# Nanobody mutations at the surface of a wasp MD-2-related protein

The surface this nanobody covers is a largely hydrophobic patch of loops, bordered by strand and helix residues. It offers methionine, isoleucine, proline and phenylalanine side chains, with a few acidic and polar groups among them. The target is an MD-2-related lipid-recognition domain-containing protein from Vespidae, and the sequence may represent just one domain.

Target sequence: MLLLLGLCVLRLDLVQSDLQIIIDNIDVEVDEEYFGDCEAQACENDEMIAEFSLDCKLIKTLPIDGTMKAILLGMVNGEPTEPTGIDMEMSMCQLVNDTIIGGPLFNAMKVEPKCPLEPTALQVECYNPPMDNFPDFFPPGEYKFTFDLTHDDAHLFLFEVYLTLY

Starting nanobody (VHH): QVQLQESGGGLVQPGGSLRLSCAASGFTFSSYYMYWVRQAPEKGLEWVSTIFKDGSDAYYKDSVKGRFTVSRDNAKNTLYLQMNSLKPEDAAQYYCATILNFGLIGEGYRGQGTQVTVSS

Predicted starting complex, target first:
Amino acid sequence: MLLLLGLCVLRLDLVQSDLQIIIDNIDVEVDEEYFGDCEAQACENDEMIAEFSLDCKLIKTLPIDGTMKAILLGMVNGEPTEPTGIDMEMSMCQLVNDTIIGGPLFNAMKVEPKCPLEPTALQVECYNPPMDNFPDFFPPGEYKFTFDLTHDDAHLFLFEVYLTLY
Amino acid sequence: QVQLQESGGGLVQPGGSLRLSCAASGFTFSSYYMYWVRQAPEKGLEWVSTIFKDGSDAYYKDSVKGRFTVSRDNAKNTLYLQMNSLKPEDAAQYYCATILNFGLIGEGYRGQGTQVTVSS
Repeated sequence: MLLLLGLCVLRLDLVQSDLQIIIDNIDVEVDEEYFGDCEAQACENDEMIAEFSLDCKLIKTLPIDGTMKAILLGMVNGEPTEPTGIDMEMSMCQLVNDTIIGGPLFNAMKVEPKCPLEPTALQVECYNPPMDNFPDFFPPGEYKFTFDLTHDDAHLFLFEVYLTLY
Repeated sequence: QVQLQESGGGLVQPGGSLRLSCAASGFTFSSYYMYWVRQAPEKGLEWVSTIFKDGSDAYYKDSVKGRFTVSRDNAKNTLYLQMNSLKPEDAAQYYCATILNFGLIGEGYRGQGTQVTVSS
């Protein structure tokens, strides 16, 4: 019985259940009124897992009515144009209250999640975001993930990740 | 509870046609993108098609463009895949899928699938 179940898992789900992701490039752009000394970079590893470092300072309390967008686009002919269906818009307070992505990130940075977010260091070293809930059916290929905090049509924090799914 | 139920698979000759259906329940169907994916015995999951929430636009894997048409009826909570000019390499278990949002990153769901067999 266990051998038959193992054969089924080995045939299909074991090979395709763990997505392999390489971050090819990562950029951060910030509004210097609110953020100082921001750097972000992908971490090298041999395990094909997404890891990045962020070293940033929030120097002014974020506006409570800021808007965040998180969008994943497929790359077609070098342009990020193909919608994936991951296209989210939320307030800053919704991110602070999010237990799936926001909570683990704030915990890794040792930042108390509260809204509005007040001046603090925002630092992680080779953080691997939880991927247990990431959809397993996107085709292999190149993608662009964008996290964009705006207020009054100005980018306060723009985080762009170019990645490859295998 | 989220449920996706595929139907309409079967045996067809090369060059033939099939129409797959996916009945959806347990979520607001019209609020989410829908997907067709397939899995052949010696291959992993392979994306086939994506359709917008309102059915206004759709995207296809290159190998099925011009032969397959995805559509949806939001009043009936049903997703469709019209497959024409079927080839032996299209034989697979076909699944409908969606991404429901939990915070910033959605969670993927798919049904149990329907088998498409193309015999020559």

All structures and binding effects described here come from computational prediction, not from laboratory measurement. Numbering is sequential along each chain and follows no antibody scheme.

The nanobody's CDR1 and CDR2 meet the target from Glu82 to Gly85. Its framework, with parts of CDR1 and CDR3, covers the target loop from Pro135 to Pro139, while the middle of CDR3 reaches target Met88, Met90, Leu95, Ile100 and Ile101. Each step mutates the current lead, meaning the best nanobody so far, and is compared with it.

## 1. Gly106→Leu

Gly106, in the binder's CDR3, only grazes target Asn133 and Phe134. With leucine here, the variant is predicted to outperform the starting design, and it becomes the current lead.

Leu106 rests against target Ile86 and Met88, and covering these nonpolar side chains probably helps. The pose also shifts, which complicates that reading: among other changes, binder Tyr33 gains contact with target Pro83, while binder Arg110 loses its salt bridge to target Asp136.

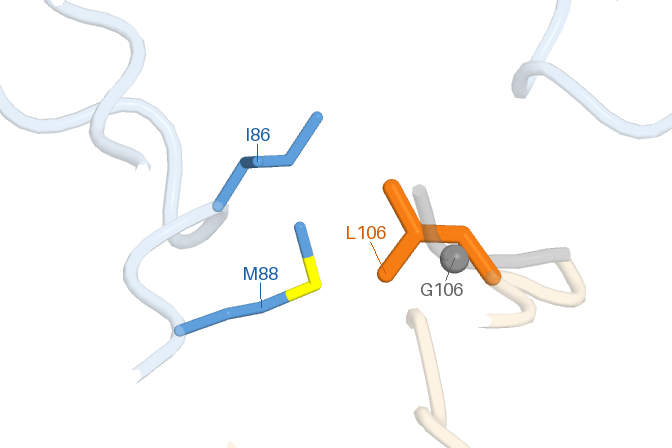
Gly106→Leu beside target Ile86 and Met88, with the old residue gray, the new one orange and the target blue. These views use one predicted model apiece and draw its polar contacts as dashes; the discussion ignores those that don't recur across predictions.

## 2. Leu106→Tyr

Tyrosine replaces the binder leucine lying against target Ile86 and Met88. The variant's affinity is estimated to be lower than that of the current lead, so leucine stays.

Tyr106 keeps both contacts and adds a hydrogen bond to the backbone of target Asp87, so the contacts alone do not explain the drop. A rigid ring may simply fit this spot less comfortably than leucine.

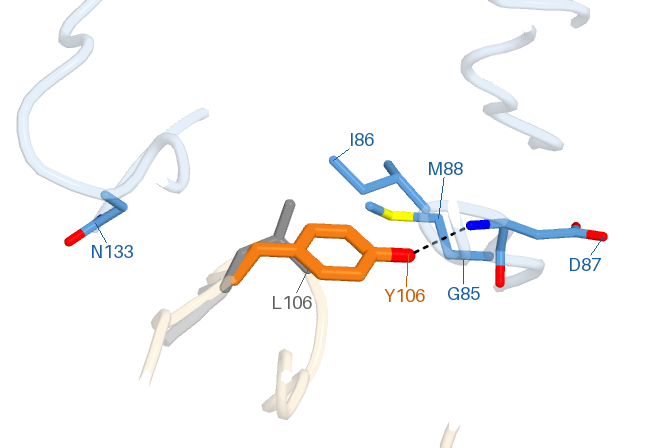
Leu106→Tyr with target Ile86, Asp87 and Met88.

## 3. Tyr35→Gln

Binder Tyr35, in CDR1, hydrogen-bonds to the backbone of target Thr84 and nestles against that residue, Phe137 and Phe138. The computed call on glutamine is far worse, and the lead is unchanged.

No reliable binding pose emerges. Glutamine can donate a hydrogen bond, but it lacks the broad ring that presumably holds tyrosine against the target's phenylalanines.

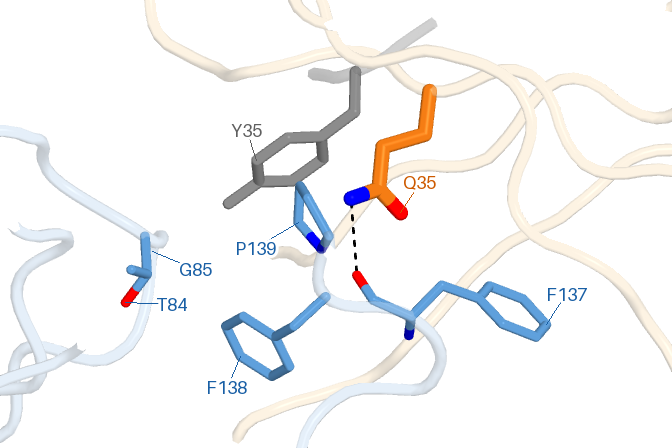
Tyr35→Gln with target Thr84, Phe137 and Phe138.

## 4. Leu104→Phe

Leu104, in the binder's CDR3, touches target Met90, Leu95, Asp98 and Ile101. The predicted verdict on phenylalanine is essentially unchanged binding, and the lead keeps leucine.

The ring retains target Met90, Leu95 and Ile101, trading Asp98 for Met68. This hydrophobic cluster seems to have room for a larger side chain without rewarding the extra bulk.

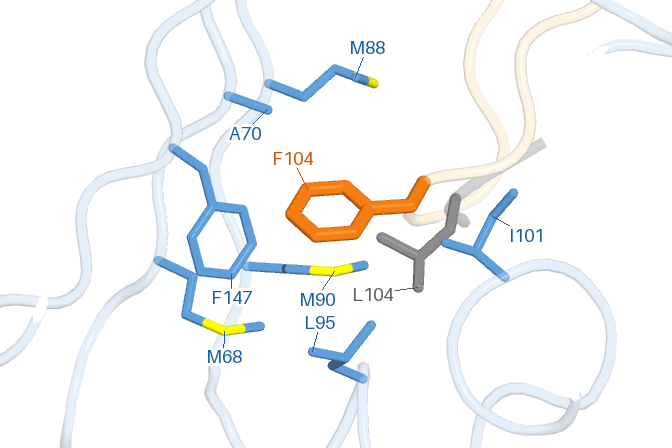
Leu104→Phe with target Met68, Met90, Leu95 and Ile101.

## 5. Leu104→Asn

The same binder leucine, seated among target Met90, Leu95, Asp98 and Ile101, now becomes a polar residue of similar size. Once this mutation is made, the modelled interaction is weakened, so it is not kept.

Of those partners, Asn104 touches only Asp98. Taken with step 4, this suggests that nonpolar character matters more here than exact shape, since an amide gains little from leaving water for a greasy cluster.

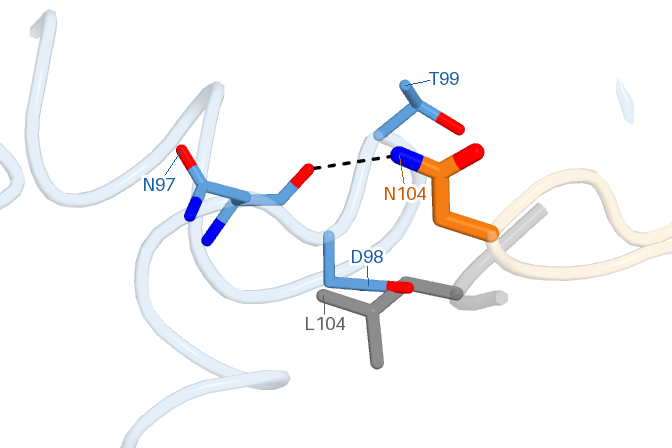
Leu104→Asn with target Asn97, Asp98 and Thr99, the old binder laid onto the new pose.

## 6. Tyr35→Trp

Tryptophan replaces the binder tyrosine that links the target's Thr84 backbone with Phe137 and Phe138. It is predicted to underperform the current lead by a wide margin and is dropped.

The complex cannot be modelled with confidence. Aromatic character alone is apparently insufficient: the larger indole may crowd the site, and it cannot place a hydrogen-bond donor just where the tyrosine hydroxyl sits.

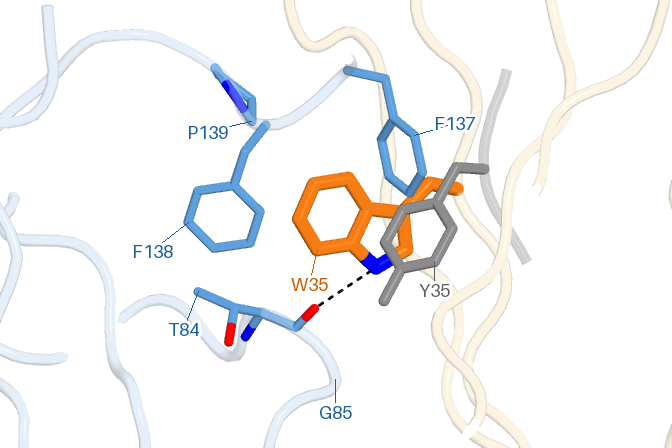
Tyr35→Trp with target Thr84, Phe137 and Phe138.

## 7. Tyr33→Asn

Binder Tyr33, also in CDR1, lies over target Pro83 and Gly85. The asparagine variant's estimated affinity is far below that of the current lead, which keeps tyrosine.

There is no trustworthy pose to inspect. Proline rings and the exposed backbone around glycine make good partners for a flat aromatic face, and asparagine is plausibly too small and polar to cover them.

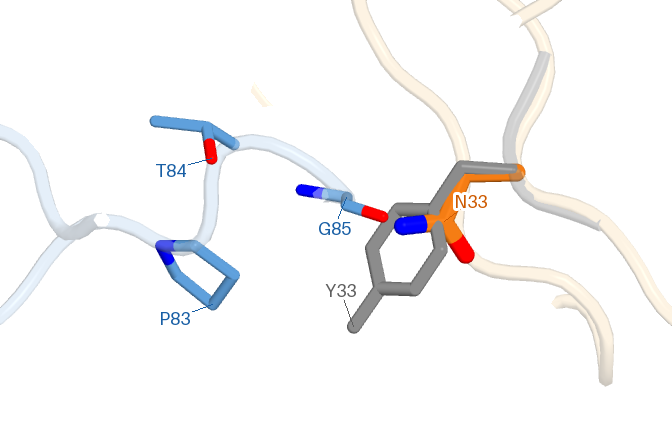
Tyr33→Asn laid onto the earlier pose, with target Pro83, Thr84 and Gly85.

## 8. Tyr35→Thr

Threonine puts a hydroxyl on a shorter side chain where binder Tyr35 meets target Thr84, Phe137 and Phe138. The predicted call is much worse, and Tyr35 remains.

The nanobody's placement is uncertain. Threonine probably cannot reach the target backbone from here, and it offers little to replace the ring's packing.

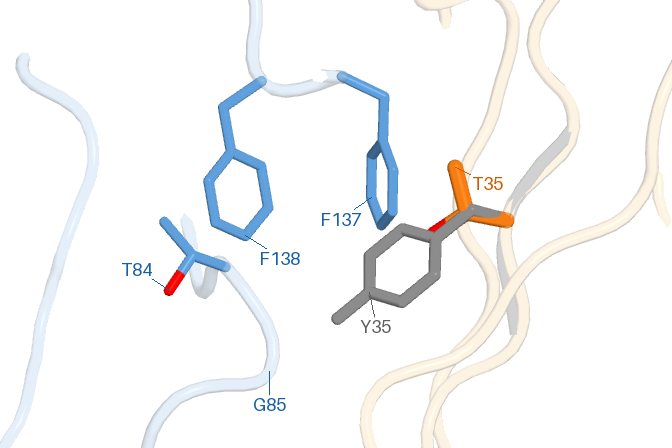
Tyr35→Thr laid onto the earlier pose, with target Thr84, Phe137 and Phe138.

## 9. Tyr35→Asp/Phe52→Arg

Two binder aromatics become charged: Tyr35, which contacts target Thr84, Phe137 and Phe138, and CDR2's Phe52, which leans on target Pro83. The computed verdict is sharply reduced binding, and neither mutation is carried forward.

No dependable pose is found. A carboxylate beside the target's phenylalanines is a likely problem, given the other results at position 35, but this pair cannot separate the two effects.

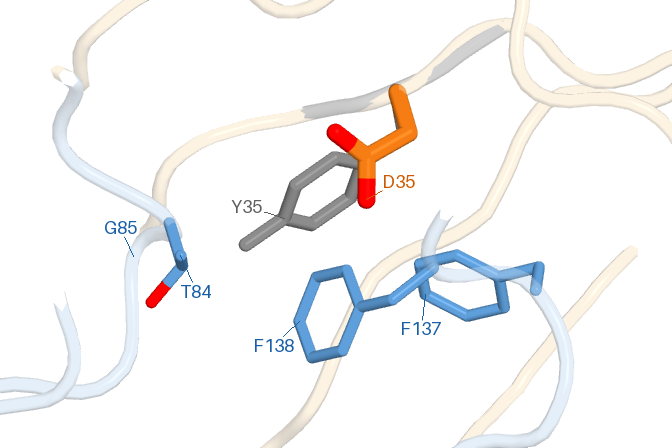
Tyr35→Asp from the double mutant, laid onto the earlier pose with target Thr84, Phe137 and Phe138.

## 10. Ile105→Leu

Ile105, in the binder's CDR3, touches target Ile100. Once it becomes leucine, the predicted interaction is strengthened, and this variant takes over as the current lead.

Leu105 keeps that contact and also reaches target Asn133. The added contact could contribute, but so could moving the side-chain branch away from the backbone, which may let the loop settle more easily.

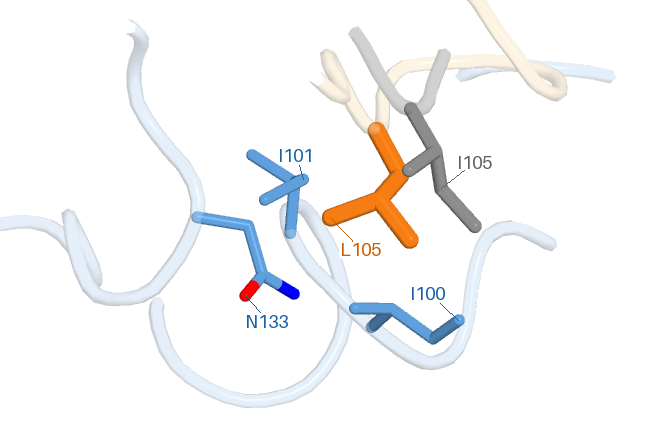
Ile105→Leu with target Ile100, Ile101 and Asn133.

## 11. Leu106→Lys

Lysine replaces binder Leu106, which covers target Ile86 and Met88. In the prediction it falls far short of the current lead, so leucine is retained.

The variant has no convincing bound arrangement. Although lysine has a long hydrocarbon stem, its charged tip would probably be costly to bury against these nonpolar residues.

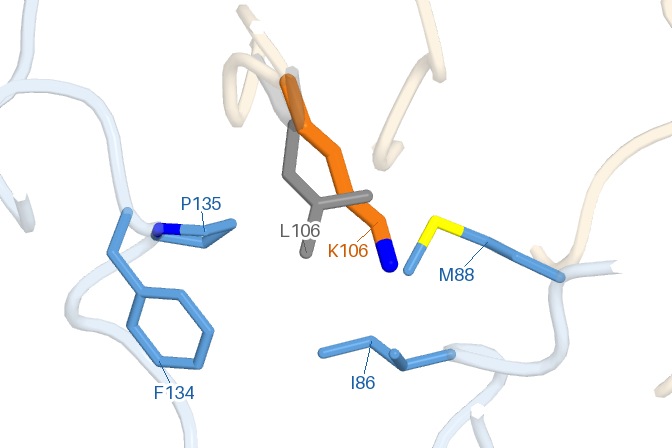
Leu106→Lys laid onto the earlier pose, with target Ile86, Met88, Phe134 and Pro135.

## 12. Phe52→Tyr

This mutation adds a hydroxyl to the binder's CDR2 ring that rests on target Pro83. Affinity is estimated to be lower than the current lead's, and the mutation is set aside.

Tyr52 still touches the same proline, so the contacts give no clear explanation. Perhaps the hydroxyl loses some hydration without finding a partner.

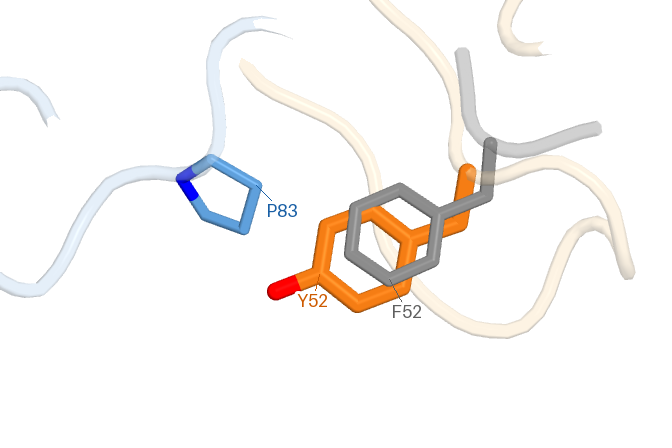
Phe52→Tyr with target Pro83.

## 13. Phe52→Met/Gly108→Thr

Binder Phe52 sits against target Pro83, while Gly108 in CDR3 only brushes target Asn133 and Pro135. The computed call on this pair is far better, and both mutations enter the current lead.

Met52 makes no steady contact, whereas Thr108 meets target Phe137. Binder Trp47 also gains Phe137, and the backbone of binder Leu106 hydrogen-bonds to target Asn133, though binder Tyr35 loses target Phe138. Threonine may fill a gap and steady CDR3, but neither mutation is tested alone, so the credit belongs to the pair.

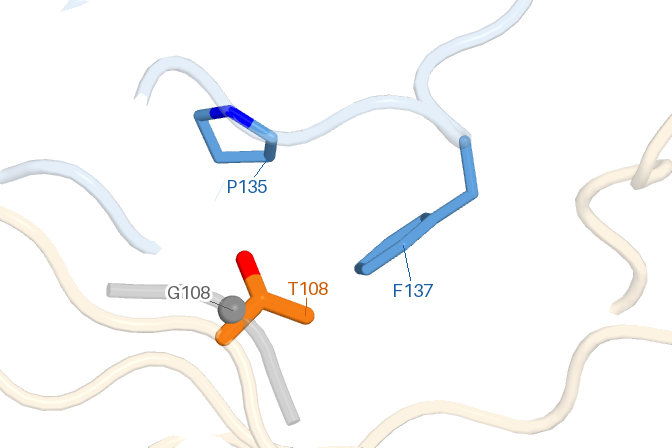
Gly108→Thr from the double mutant, with target Pro135 and Phe137.

## 14. Leu105→Gly

Glycine removes the binder side chain that touches target Ile100 and Asn133. The predicted verdict is roughly unchanged binding, and Leu105 stays.

Gly105 only skims target Asp98, Ile100 and Ile101, while binder Leu104 picks up target Met88, possibly in compensation. Leucine's own contacts look dispensable in this background, so step 10 may owe more to removing isoleucine than to extra packing.

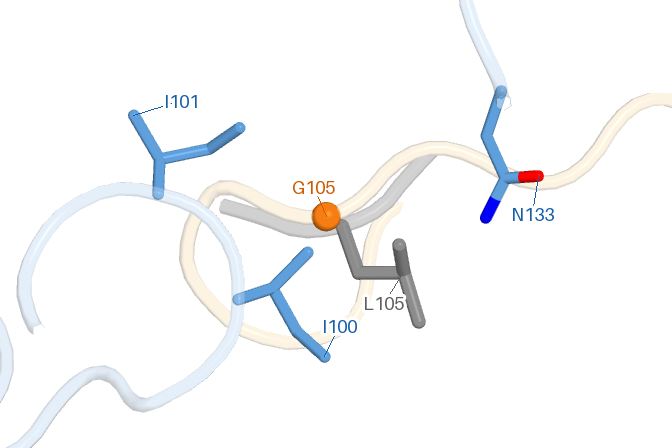
Leu105→Gly with target Ile100, Ile101 and Asn133.

## 15. Asn101→Gly

The binder's Asn101, in CDR3, lies against target Met88. Once it becomes glycine, the modelled interaction is severely undermined, so the lead keeps asparagine.

Gly101 has no stable contact, and the losses extend along the loop. Target Asn133 loses its packing with binder Leu105 and its hydrogen bonds to binder Leu106 and Glu107. Glycine's flexibility may let CDR3 slip out of its binding shape.

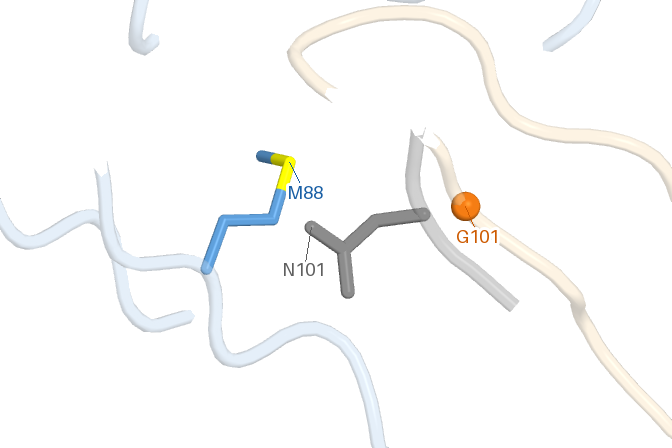
Asn101→Gly with target Met88.

## 16. Asn101→Phe

The same binder asparagine, next to target Met88, is exchanged for an aromatic ring. This variant is predicted to roughly match the current lead and is not adopted.

Phe101 keeps target Met88 and adds Ile86. Since two very different side chains serve where glycine does not, the position may mainly need something that occupies the space and restrains the backbone.

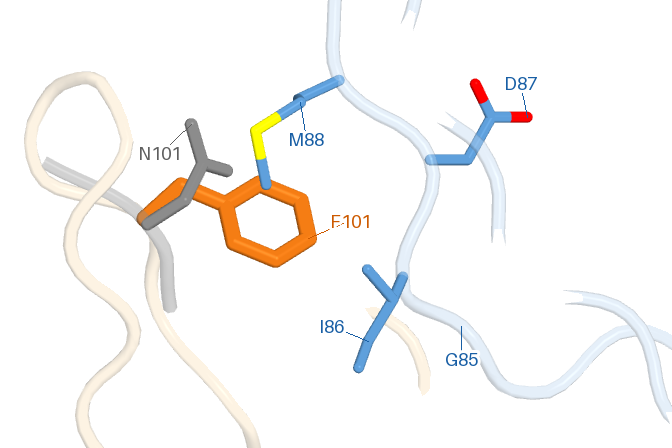
Asn101→Phe with target Gly85, Ile86, Asp87 and Met88.

## 17. Ile99→Val/Leu106→Gln

In the binder's CDR3, Ile99 contacts target Pro135, Phe137 and Phe138. Binder Leu106 contacts target Ile86, Met88 and Pro135, and its backbone hydrogen-bonds to Asn133. The double mutant's affinity is estimated to be far lower than that of the current lead, so neither change is kept.

Val99 no longer reaches target Phe138, which binder Tyr35 regains. Gln106 keeps target Ile86 and Met88 but loses Pro135 and the hydrogen bond, and binder Asn101 comes away from Met88. Thinner packing and a polar amide on a nonpolar surface could both contribute, in unknown shares.

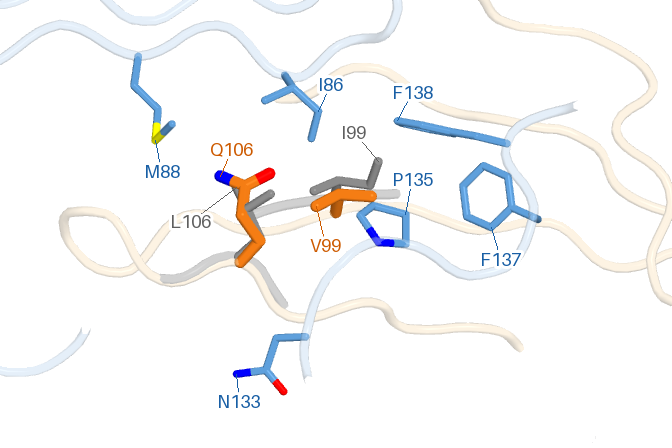
Ile99→Val/Leu106→Gln with target Ile86, Met88, Asn133, Pro135, Phe137 and Phe138.

## The best design and what the target wants

The lead from step 13 ranks highest overall. It carries Phe52→Met/Ile105→Leu/Gly106→Leu/Gly108→Thr, has a confidently modelled interface, and is predicted to bind far better than the starting nanobody.

Final sequence: QVQLQESGGGLVQPGGSLRLSCAASGFTFSSYYMYWVRQAPEKGLEWVSTIMKDGSDAYYKDSVKGRFTVSRDNAKNTLYLQMNSLKPEDAAQYYCATILNFGLLLETYRGQGTQVTVSS

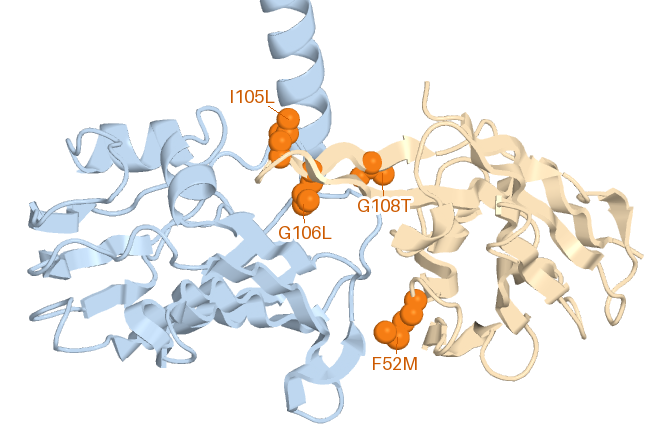
The whole final complex, with the target pale blue, the binder pale orange and side chains that differ from the start as orange spheres.

The predictions favor tyrosines at binder positions 33 and 35, one covering target Pro83 and Gly85, the other joining the Thr84 backbone to Phe137. Every variant that replaces either fares far worse. Binder Val37, Trp47, Ala97, Ile99 and Thr108 also surround target Phe137, while binder Glu107 and Arg110 make polar links to target Asn133 and Asp136, respectively. None of these is tested alone, and Thr108 is supported only together with Met52.

In CDR3, the predictions favor leucine at 106 over target Ile86 and Met88, and leucine or phenylalanine at 104 against target Met90 and Ile101. Binder position 101 accepts asparagine or phenylalanine, and 105 prefers leucine to isoleucine while tolerating glycine.

They argue against lysine or tyrosine at binder position 106, asparagine at 104, glycine at 101 and tyrosine at 52. Overall, they favor well-fitted nonpolar side chains on the target's hydrophobic patches, backed by hydrogen bonds to its Thr84 and Asn133.